Mutating an antibody Fv against a Gcp-like domain-containing protein

The target, a Gcp-like domain-containing protein from Bacteria candidate phyla: MIFIINTATQGATSVALIKGDSFYKKTVAGKESGKILVLLDNLLKKVKAKKEDLTGVVVVSGPGPFTSVRQGVVVANALARLLNIPIIGVRAEEFNLDKKSVADYEAKLKKVKAGKIVLPFYDREPNITKPKVSI

The starting Fv, numbered sequentially along each chain: VH: QVQLVQSGSEVKKPGASVKVSCKASGYTFRTHALSWVRQAPGQGLEWMGWIVPNDGDPKYGNNLQGRVTVTTDTSTATAYMEVRSLTSDDTAVYYCARFFSKGGYSGLDVWGQGTLVTVSS VL: DVVMTQSPLSLPVTLGQPASISCRSSQSLLDSDGYDLLNWFQQRPGQSPRRLIYKGPPDKSGVPDRFSGSGSGTTFTLKISRVEAEDVGIYYCMQHLEHPYTFGQGTKVEIK

In silico complex, binder last:
Amino acid sequence: MIFIINTATQGATSVALIKGDSFYKKTVAGKESGKILVLLDNLLKKVKAKKEDLTGVVVVSGPGPFTSVRQGVVVANALARLLNIPIIGVRAEEFNLDKKSVADYEAKLKKVKAGKIVLPFYDREPNITKPKVSI
Amino acid sequence: QVQLVQSGSEVKKPGASVKVSCKASGYTFRTHALSWVRQAPGQGLEWMGWIVPNDGDPKYGNNLQGRVTVTTDTSTATAYMEVRSLTSDDTAVYYCARFFSKGGYSGLDVWGQGTLVTVSS
Amino acid sequence: DVVMTQSPLSLPVTLGQPASISCRSSQSLLDSDGYDLLNWFQQRPGQSPRRLIYKGPPDKSGVPDRFSGSGSGTTFTLKISRVEAEDVGIYYCMQHLEHPYTFGQGTKVEIK
């Protein structure tokens, strides 16, 4: 069973649990820190599973909103380390949540050793926090 | 430049369905939530629902649940909204709008030109 | 659902005079980062809504500097310092703190 984290979307935070051919998804508005693990707990209860049943983590590494991407990647790495399971990163423009793409993610996860980490991807230095220059 | 271009106006009979398209350009379509908003003649704006391309978990407004389906096709950067079982109360201009967030400047920054759907016997 | 309430609903103004539109939410719109999750839109006759920037540096979209926003939490104001003929239309506030996104009833600005 794999857990997928996407915090790189503007306007949403999304998570999914993949159990066999079944997709259990949750998307929320906003970017509240800490919601990813609450969403995971809720999905685990829905499928009557425990976090120890996870076999891999997929995280959308970016690009996307700087703070949201960093938070998602940090949580994903921490979860994978806690559970000693593999993790992979997927770029936002290549990410799909469909059966074909998920099969590819599962195959990639089998090739990755636990203990590897995913780094956030920034296509360039964020310009969103600087005020508009009056020149 | 960022654009949302919608399909043309439609005239429908009660009980029919309508599917409105919204083609995006000038930005990475799959990484931004997209909303649908309608406006009945002489009335205000009503948020109908939204989708994140690639996530496949659409959300809908309270009074349209069950009749509205929002989908996307990422290969053509196009969003769709279908309204089934139309009544005259569904006569409105239908807009798509993109969500954008940069620092504290977030919300529905770019809107399509609108699609008039007229439901009449 | 978050209820958005605008006042006035009709605002006849004289050219060159100031205009002020109030918007109130049924709950605080502040997010955990201290931003108010509120938009203002201008809808000119026969056109799509256009976002007006609220609270922050000006948008490059060409919004005139005579438009300004103020307020925080539950109470917000859109001001036009000197109304011009092109400012005729309906103005909406919208919250995007949570789904469903909700709009105020609209304020119709017209020249008297």

All structures here are computed, so every effect on binding is a prediction rather than a measurement.

1. The first mutant is VH p.Phe99Leu/p.Gly103Ser. In CDR-H3, Phe99 rests against target Gln10 and Gly11, while Gly103 has no regular partner. Judged against the template (the best design so far, here the starting Fv), the predicted effect on binding is a large reduction. The model cannot place this mutant reliably. Leucine may cover the target loop less well than a flat ring, or serine may restrict CDR-H3; the pair cannot separate these explanations.

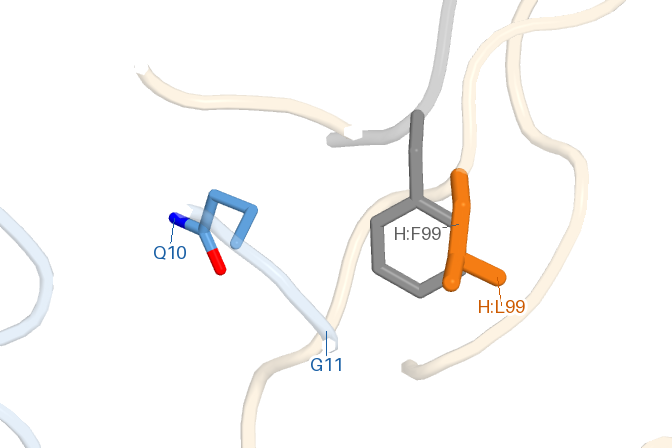
VH p.Phe99Leu beside target Gln10 and Gly11, with the old side chain gray, the new one orange and target residues blue. The close-ups each come from a single predicted structure, whose polar contacts are dashed; the text goes by what most predictions agree on, which may be fewer bonds.

2. VH p.Phe100Trp enlarges a CDR-H3 ring that only grazes target Gln10. Per the model, it probably leaves recognition of the target intact, and the template is retained. Tryptophan is just as peripheral, which may be why its bulk is tolerated. Elsewhere, VH Asn54 gains a hydrogen bond to the backbone of target Ala92, and VL His99 leaves target Ala29.

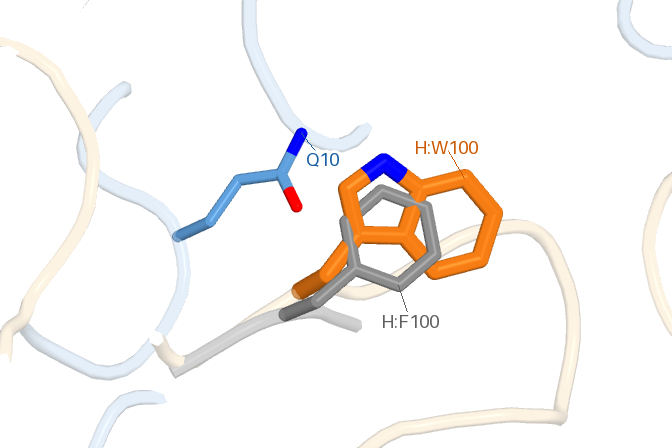
VH p.Phe100Trp with target Gln10.

3. Next comes VH p.Arg30Lys/p.Lys102Thr. Arg30, in CDR-H1, hydrogen-bonds to the backbone of target Glu93 and Phe95; Lys102, in CDR-H3, has no lasting contact. The double substitution is predicted to be neutral for affinity and is not kept. Lys30 preserves those bonds and adds one to target Asn96, while Thr102 brushes target Arg124. Either long, positive side chain seems able to serve the backbone carbonyls here.

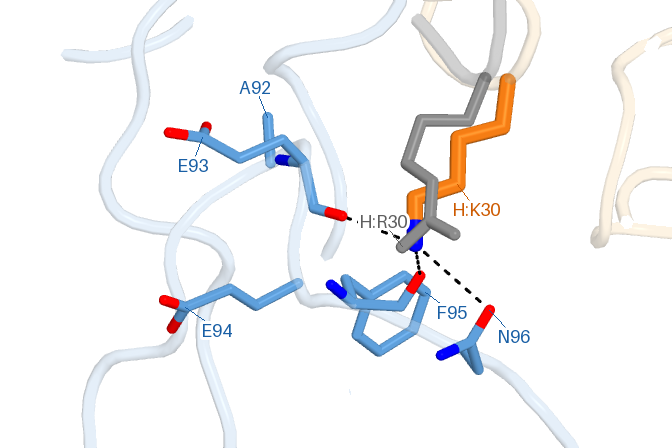
VH p.Arg30Lys with target residues Ala92 through Asn96.

4. VL p.Asp33Asn replaces a carboxylate with an amide in CDR-L1, at the edge of contact with target Lys31. Carrying it, the modeled complex appears far less stable than the template, and no dependable binding geometry emerges. Since the two side chains are nearly the same shape, the likely cause is lost attraction to the lysine.

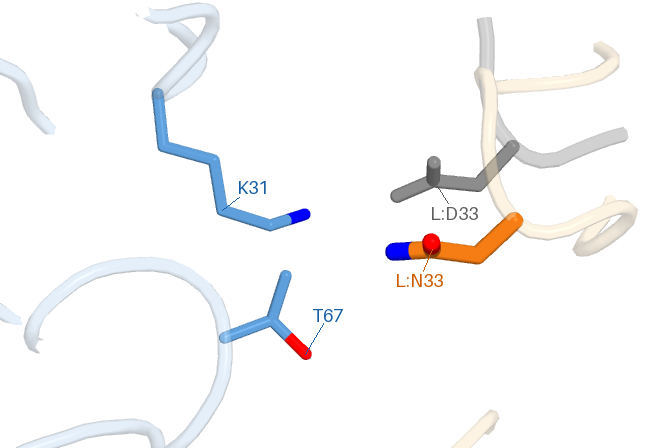
VL p.Asp33Asn with target Lys31 and Thr67.

5. In VH p.Thr31Val/p.Phe99Leu, the ring lying on target Gln10 and Gly11 changes together with CDR-H1 Thr31, which pairs backbone to backbone with Gln10 and touches target Ala92. The predicted interaction suffers greatly, and the Fv's placement is uncertain. Valine could in principle keep a backbone bond. Leu99, shared with mutant 1, is therefore the natural suspect, although it is never tested alone.

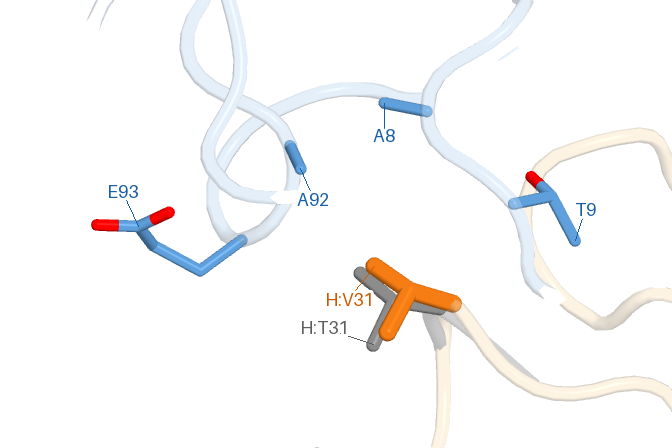
VH p.Thr31Val, overlaid on the template's pose, with target Ala8, Thr9, Ala92 and Glu93.

6. VL p.Tyr101Trp alters a CDR-L3 residue in faint contact with target Gly11. Were the Fv to take it on, the expected result would be a severe loss of binding. The model settles on no trustworthy arrangement. So light a contact explains little, but this position typically lies between VH and VL, where a larger ring could disturb neighboring loops.

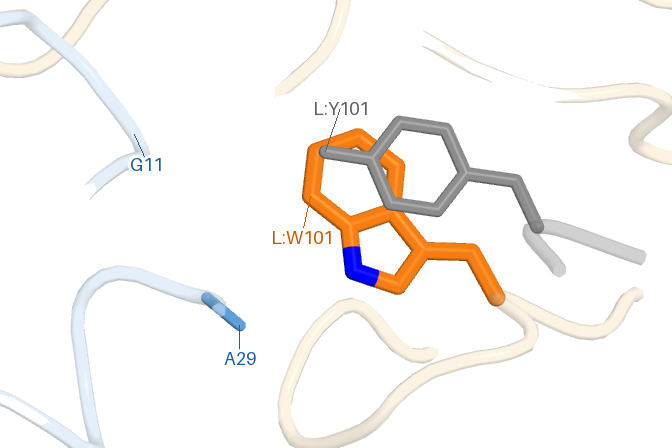
VL p.Tyr101Trp with target Gly11 and Ala29.

7. VH p.Asp55Ile puts a branched hydrocarbon into CDR-H2. Aspartate hydrogen-bonds to target Ser14 and, through its backbone, to target Lys25. The computed effect on binding is an improvement, and this mutant becomes the template. Ile55 keeps the backbone bond and nestles against target Ser14, Phe95 and Leu97. Covering these partly nonpolar surroundings probably pays better than stripping water from a carboxylate to bond with serine.

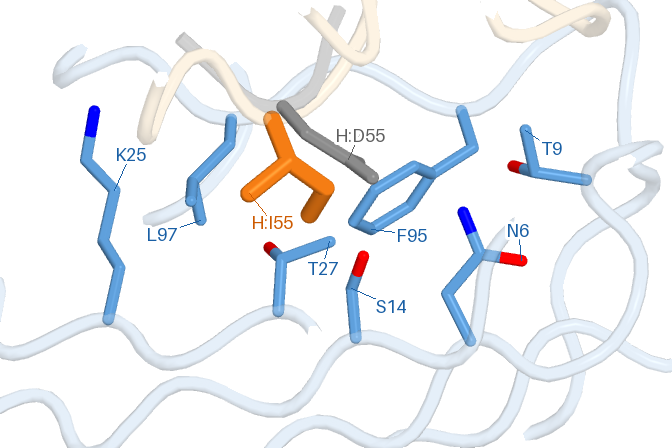
VH p.Asp55Ile among target Asn6, Ser14, Lys25, Phe95 and Leu97.

8. VL p.Tyr101His offers a smaller, more polar ring in place of the tyrosine skimming target Gly11. Per the model, it probably impairs recognition severely. His101 makes no consistent contact and the Fv shifts: VH Ala33 loses its hold on target Gln10 and Gly11, and VH Trp50 leaves target Thr27. These losses in the other chain suggest that tyrosine helps position VH.

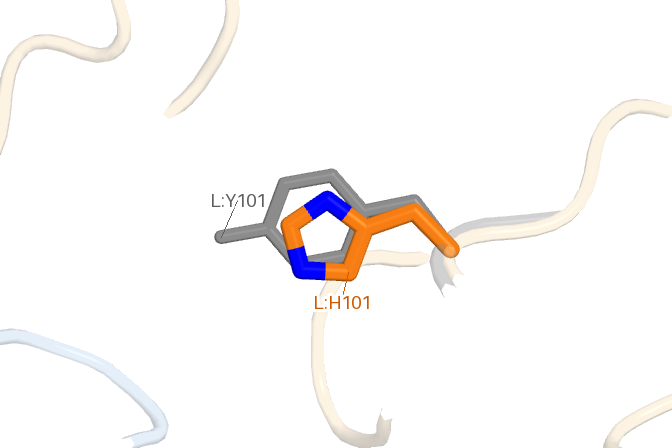
VL p.Tyr101His, with the template overlaid on the mutant's pose and no target residue near enough to draw.

9. This mutant combines VH p.Phe100Leu with VL p.Asp33Gly. Phe100 still grazes target Gln10, while in the present template Asp33 forms a salt bridge with target Lys31 and leans on target Thr67. The substitutions reduce predicted affinity. Leu100 remains marginal, Gly33 keeps neither contact, and VH Phe99 slips off Gln10. Given mutant 4, the missing charge is the likelier cause.

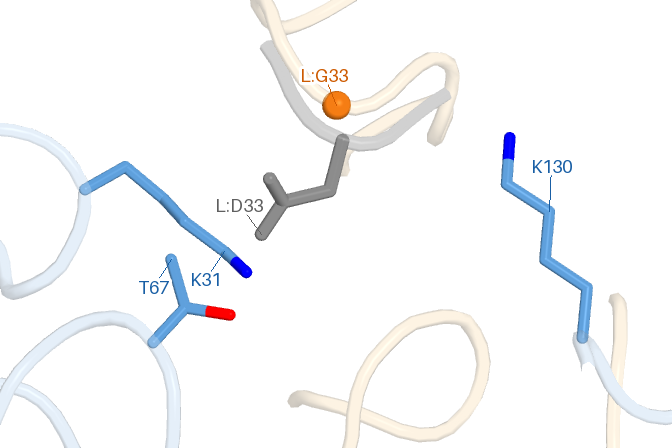
VL p.Asp33Gly with target Lys31, Thr67 and Lys130.

10. VH p.Phe100Ile is paired with VL p.Tyr35Arg in CDR-L1. The original rings make only glancing contacts, Phe100 with target Gln10 and Tyr35 with target Lys130 and Pro131. Carrying both mutations, the modeled complex appears about as stable as the template, which stays. Ile100 still skims Gln10, Arg35 finds no regular partner, and small gains and losses occur elsewhere. Neither ring seems essential.

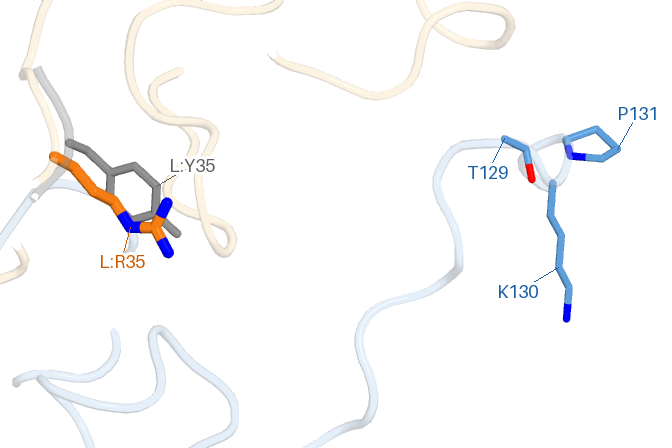
VL p.Tyr35Arg with target Thr129, Lys130 and Pro131.

11. VH p.Val52Leu and VL p.Leu37Phe both enlarge hydrophobic side chains. Val52, in CDR-H2, sits against target Thr9, and Leu37, in CDR-L1, against target Lys31. The predicted interaction suffers badly, leaving no credible docking arrangement. Extra bulk at an already close contact may hold the surfaces apart, but either mutation could be responsible.

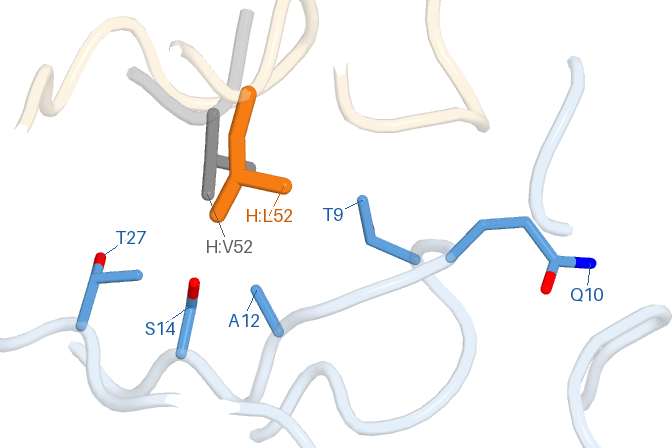
VH p.Val52Leu with target Thr9, Gln10, Ala12, Ser14 and Thr27.

12. VH p.Tyr105Pro changes a CDR-H3 residue with no stable target contact, while VL p.Asp33Phe replaces the aspartate that meets target Lys31 and Thr67. Were the Fv to adopt both, the model would expect a large loss of binding. Phe33 touches Thr67 but cannot form the salt bridge, Pro105 stays clear of the target, and VH Ile55 loses target Leu97. Charge removal again fits, though proline may also distort its loop.

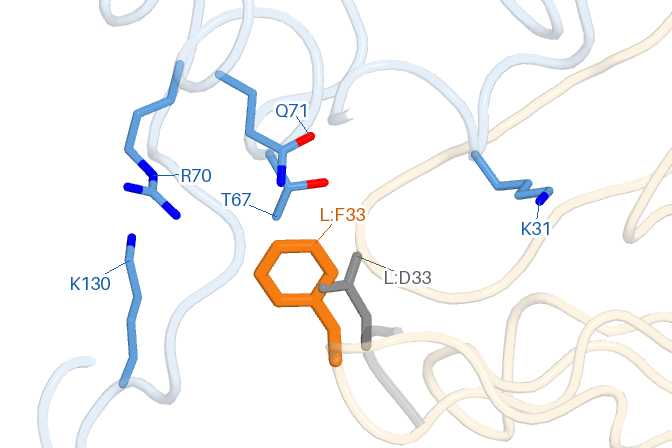
VL p.Asp33Phe with target Lys31, Thr67, Arg70, Gln71 and Lys130.

13. VL p.Tyr101Trp returns, now on the template containing VH Ile55, where tyrosine lightly touches target Gly11. The predicted effect on binding is a large reduction. Trp101 has no sustained target contact, and VH Ala33 parts from Gly11. With larger and smaller rings both disfavored, tyrosine's particular fit probably supports the neighboring VH contacts.

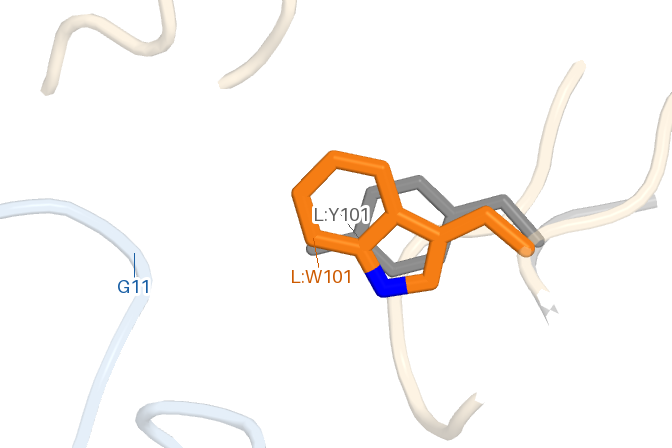
VL p.Tyr101Trp with target Gly11.

14. VL p.Glu98Asp/p.Pro100Val changes two CDR-L3 residues, neither in regular contact with the target. Per the model, the pair probably enhances recognition, and it becomes the template. Asp98 just reaches target Ala29 and Glu32, Val100 stays out of contact, and VL His99 leaves Ala29. The contacts do not explain the gain. Replacing proline may let the loop settle differently, but neither mutation can be credited alone.

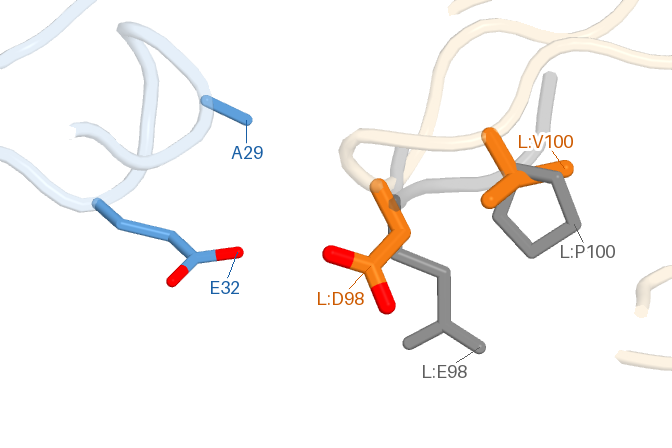
VL p.Glu98Asp/p.Pro100Val with target Ala29 and Glu32.

15. VH p.Asn54Val in CDR-H2 accompanies VL p.Tyr54Leu in the framework. In this template, Asn54 lies loosely beside target Phe95, Asn96 and Leu97, and Tyr54 grazes target Ser134. The substitutions enhance predicted affinity, and both are carried forward. Val54 presses against Phe95, while Leu54 has no persistent contact. As the Fv shifts, VH Ile55 gains target Asn6, VH Arg30 trades its backbone partner Glu93 for Ala92, and VH Thr31 leaves Ala92. Hydrophobic packing on Phe95 plausibly helps, though the VL mutation may contribute.

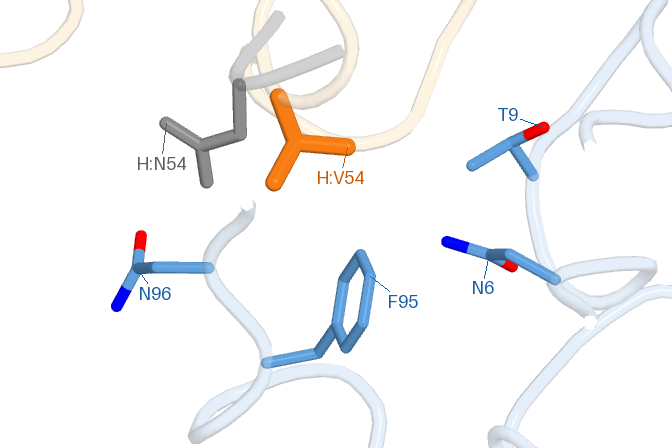
VH p.Asn54Val with target Asn6, Thr9, Phe95 and Asn96.

16. VH p.Lys102Val changes a CDR-H3 residue with no steady partner, and VL p.Leu97Trp a CDR-L3 residue at the fringe of target Ala29 and Glu32. Carrying these, the modeled complex appears as stable as the template, so neither is kept. Val102 remains out of contact, Trp97 lies against target Lys31, and the Fv shifts, restoring the bond from VH Arg30 to the backbone of target Glu93. Added contacts need not yield a net gain.

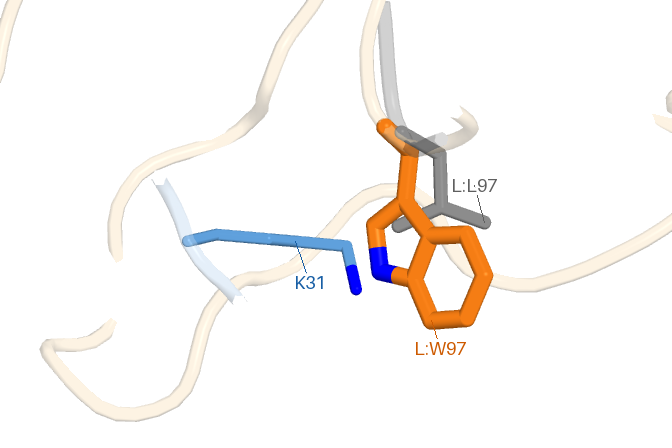
VL p.Leu97Trp with target Lys31.

17. VH p.Ser101Arg lengthens a CDR-H3 residue whose backbone hydrogen-bonds to target Gln10. The predicted interaction suffers, and the template stands. Arg101 retains the backbone bond but comes up against target Lys31, and the Fv shifts. Repulsion between the positive charges is the likely cost, consistent with this lysine's apparent preference for an acidic partner.

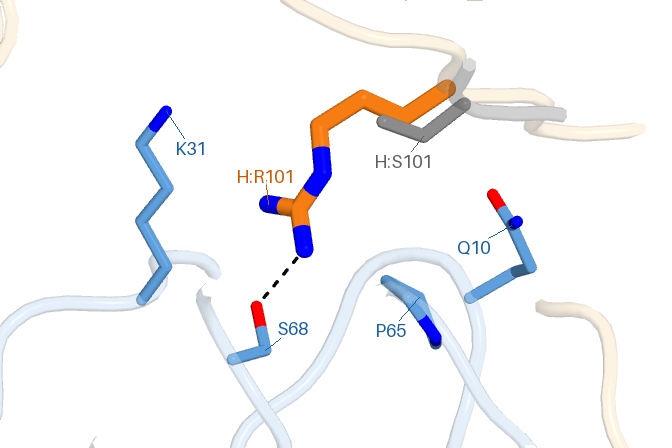
VH p.Ser101Arg with target Gln10, Lys31, Pro65 and Ser68.

The best design overall is mutant 15, which carries VH p.Asn54Val/p.Asp55Ile and VL p.Tyr54Leu/p.Glu98Asp/p.Pro100Val. It is predicted to bind far better than the starting Fv, with a confidently modeled interface.

Its sequence: VH: QVQLVQSGSEVKKPGASVKVSCKASGYTFRTHALSWVRQAPGQGLEWMGWIVPVIGDPKYGNNLQGRVTVTTDTSTATAYMEVRSLTSDDTAVYYCARFFSKGGYSGLDVWGQGTLVTVSS VL: DVVMTQSPLSLPVTLGQPASISCRSSQSLLDSDGYDLLNWFQQRPGQSPRRLILKGPPDKSGVPDRFSGSGSGTTFTLKISRVEAEDVGIYYCMQHLDHVYTFGQGTKVEIK

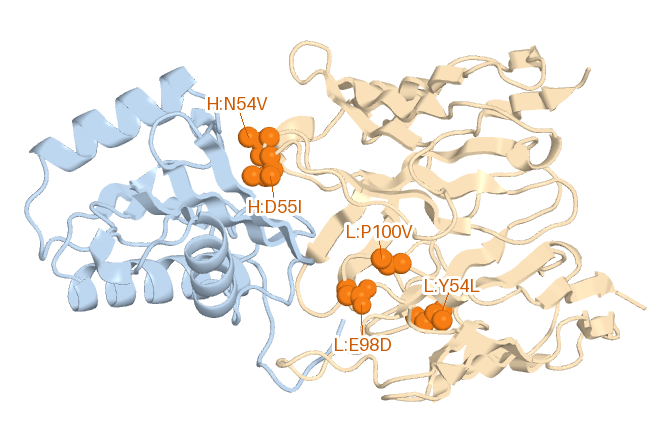
The whole final complex, with the target pale blue, the Fv pale orange and side chains that differ from the start as orange spheres.

The predictions favor an interface carried mainly by VH around the target's Thr9–Gly11 loop. The backbones of VH Thr31, Ala33 and Ser101 hydrogen-bond to target Gln10, while VH His32, Val52 and Phe99 pack around the loop. An aromatic ring at VH 99 and a compact side chain at VH 52 are the safer choices, although both were changed only in pairs.

Nearby, the predictions favor branched hydrophobic residues: isoleucine at VH 55, against target Asn6 and Ser14, and, less certainly, valine at VH 54, against target Phe95. VH 30 suits a long, positive hydrogen-bond donor for the backbone around target Ala92 to Phe95. VH Trp50, Asp57 and Lys59 engage target Thr27, but alternatives there remain untested.

In VL, the model favors aspartate at 33, near target Lys31, and tyrosine at 101, even though neither is among the final model's firm contacts. VH 100 and 102 appear more forgiving. The changes it disfavors are removing the charge at VL 33, swapping the ring at VL 101, and bringing a positive side chain toward target Lys31 from VH 101.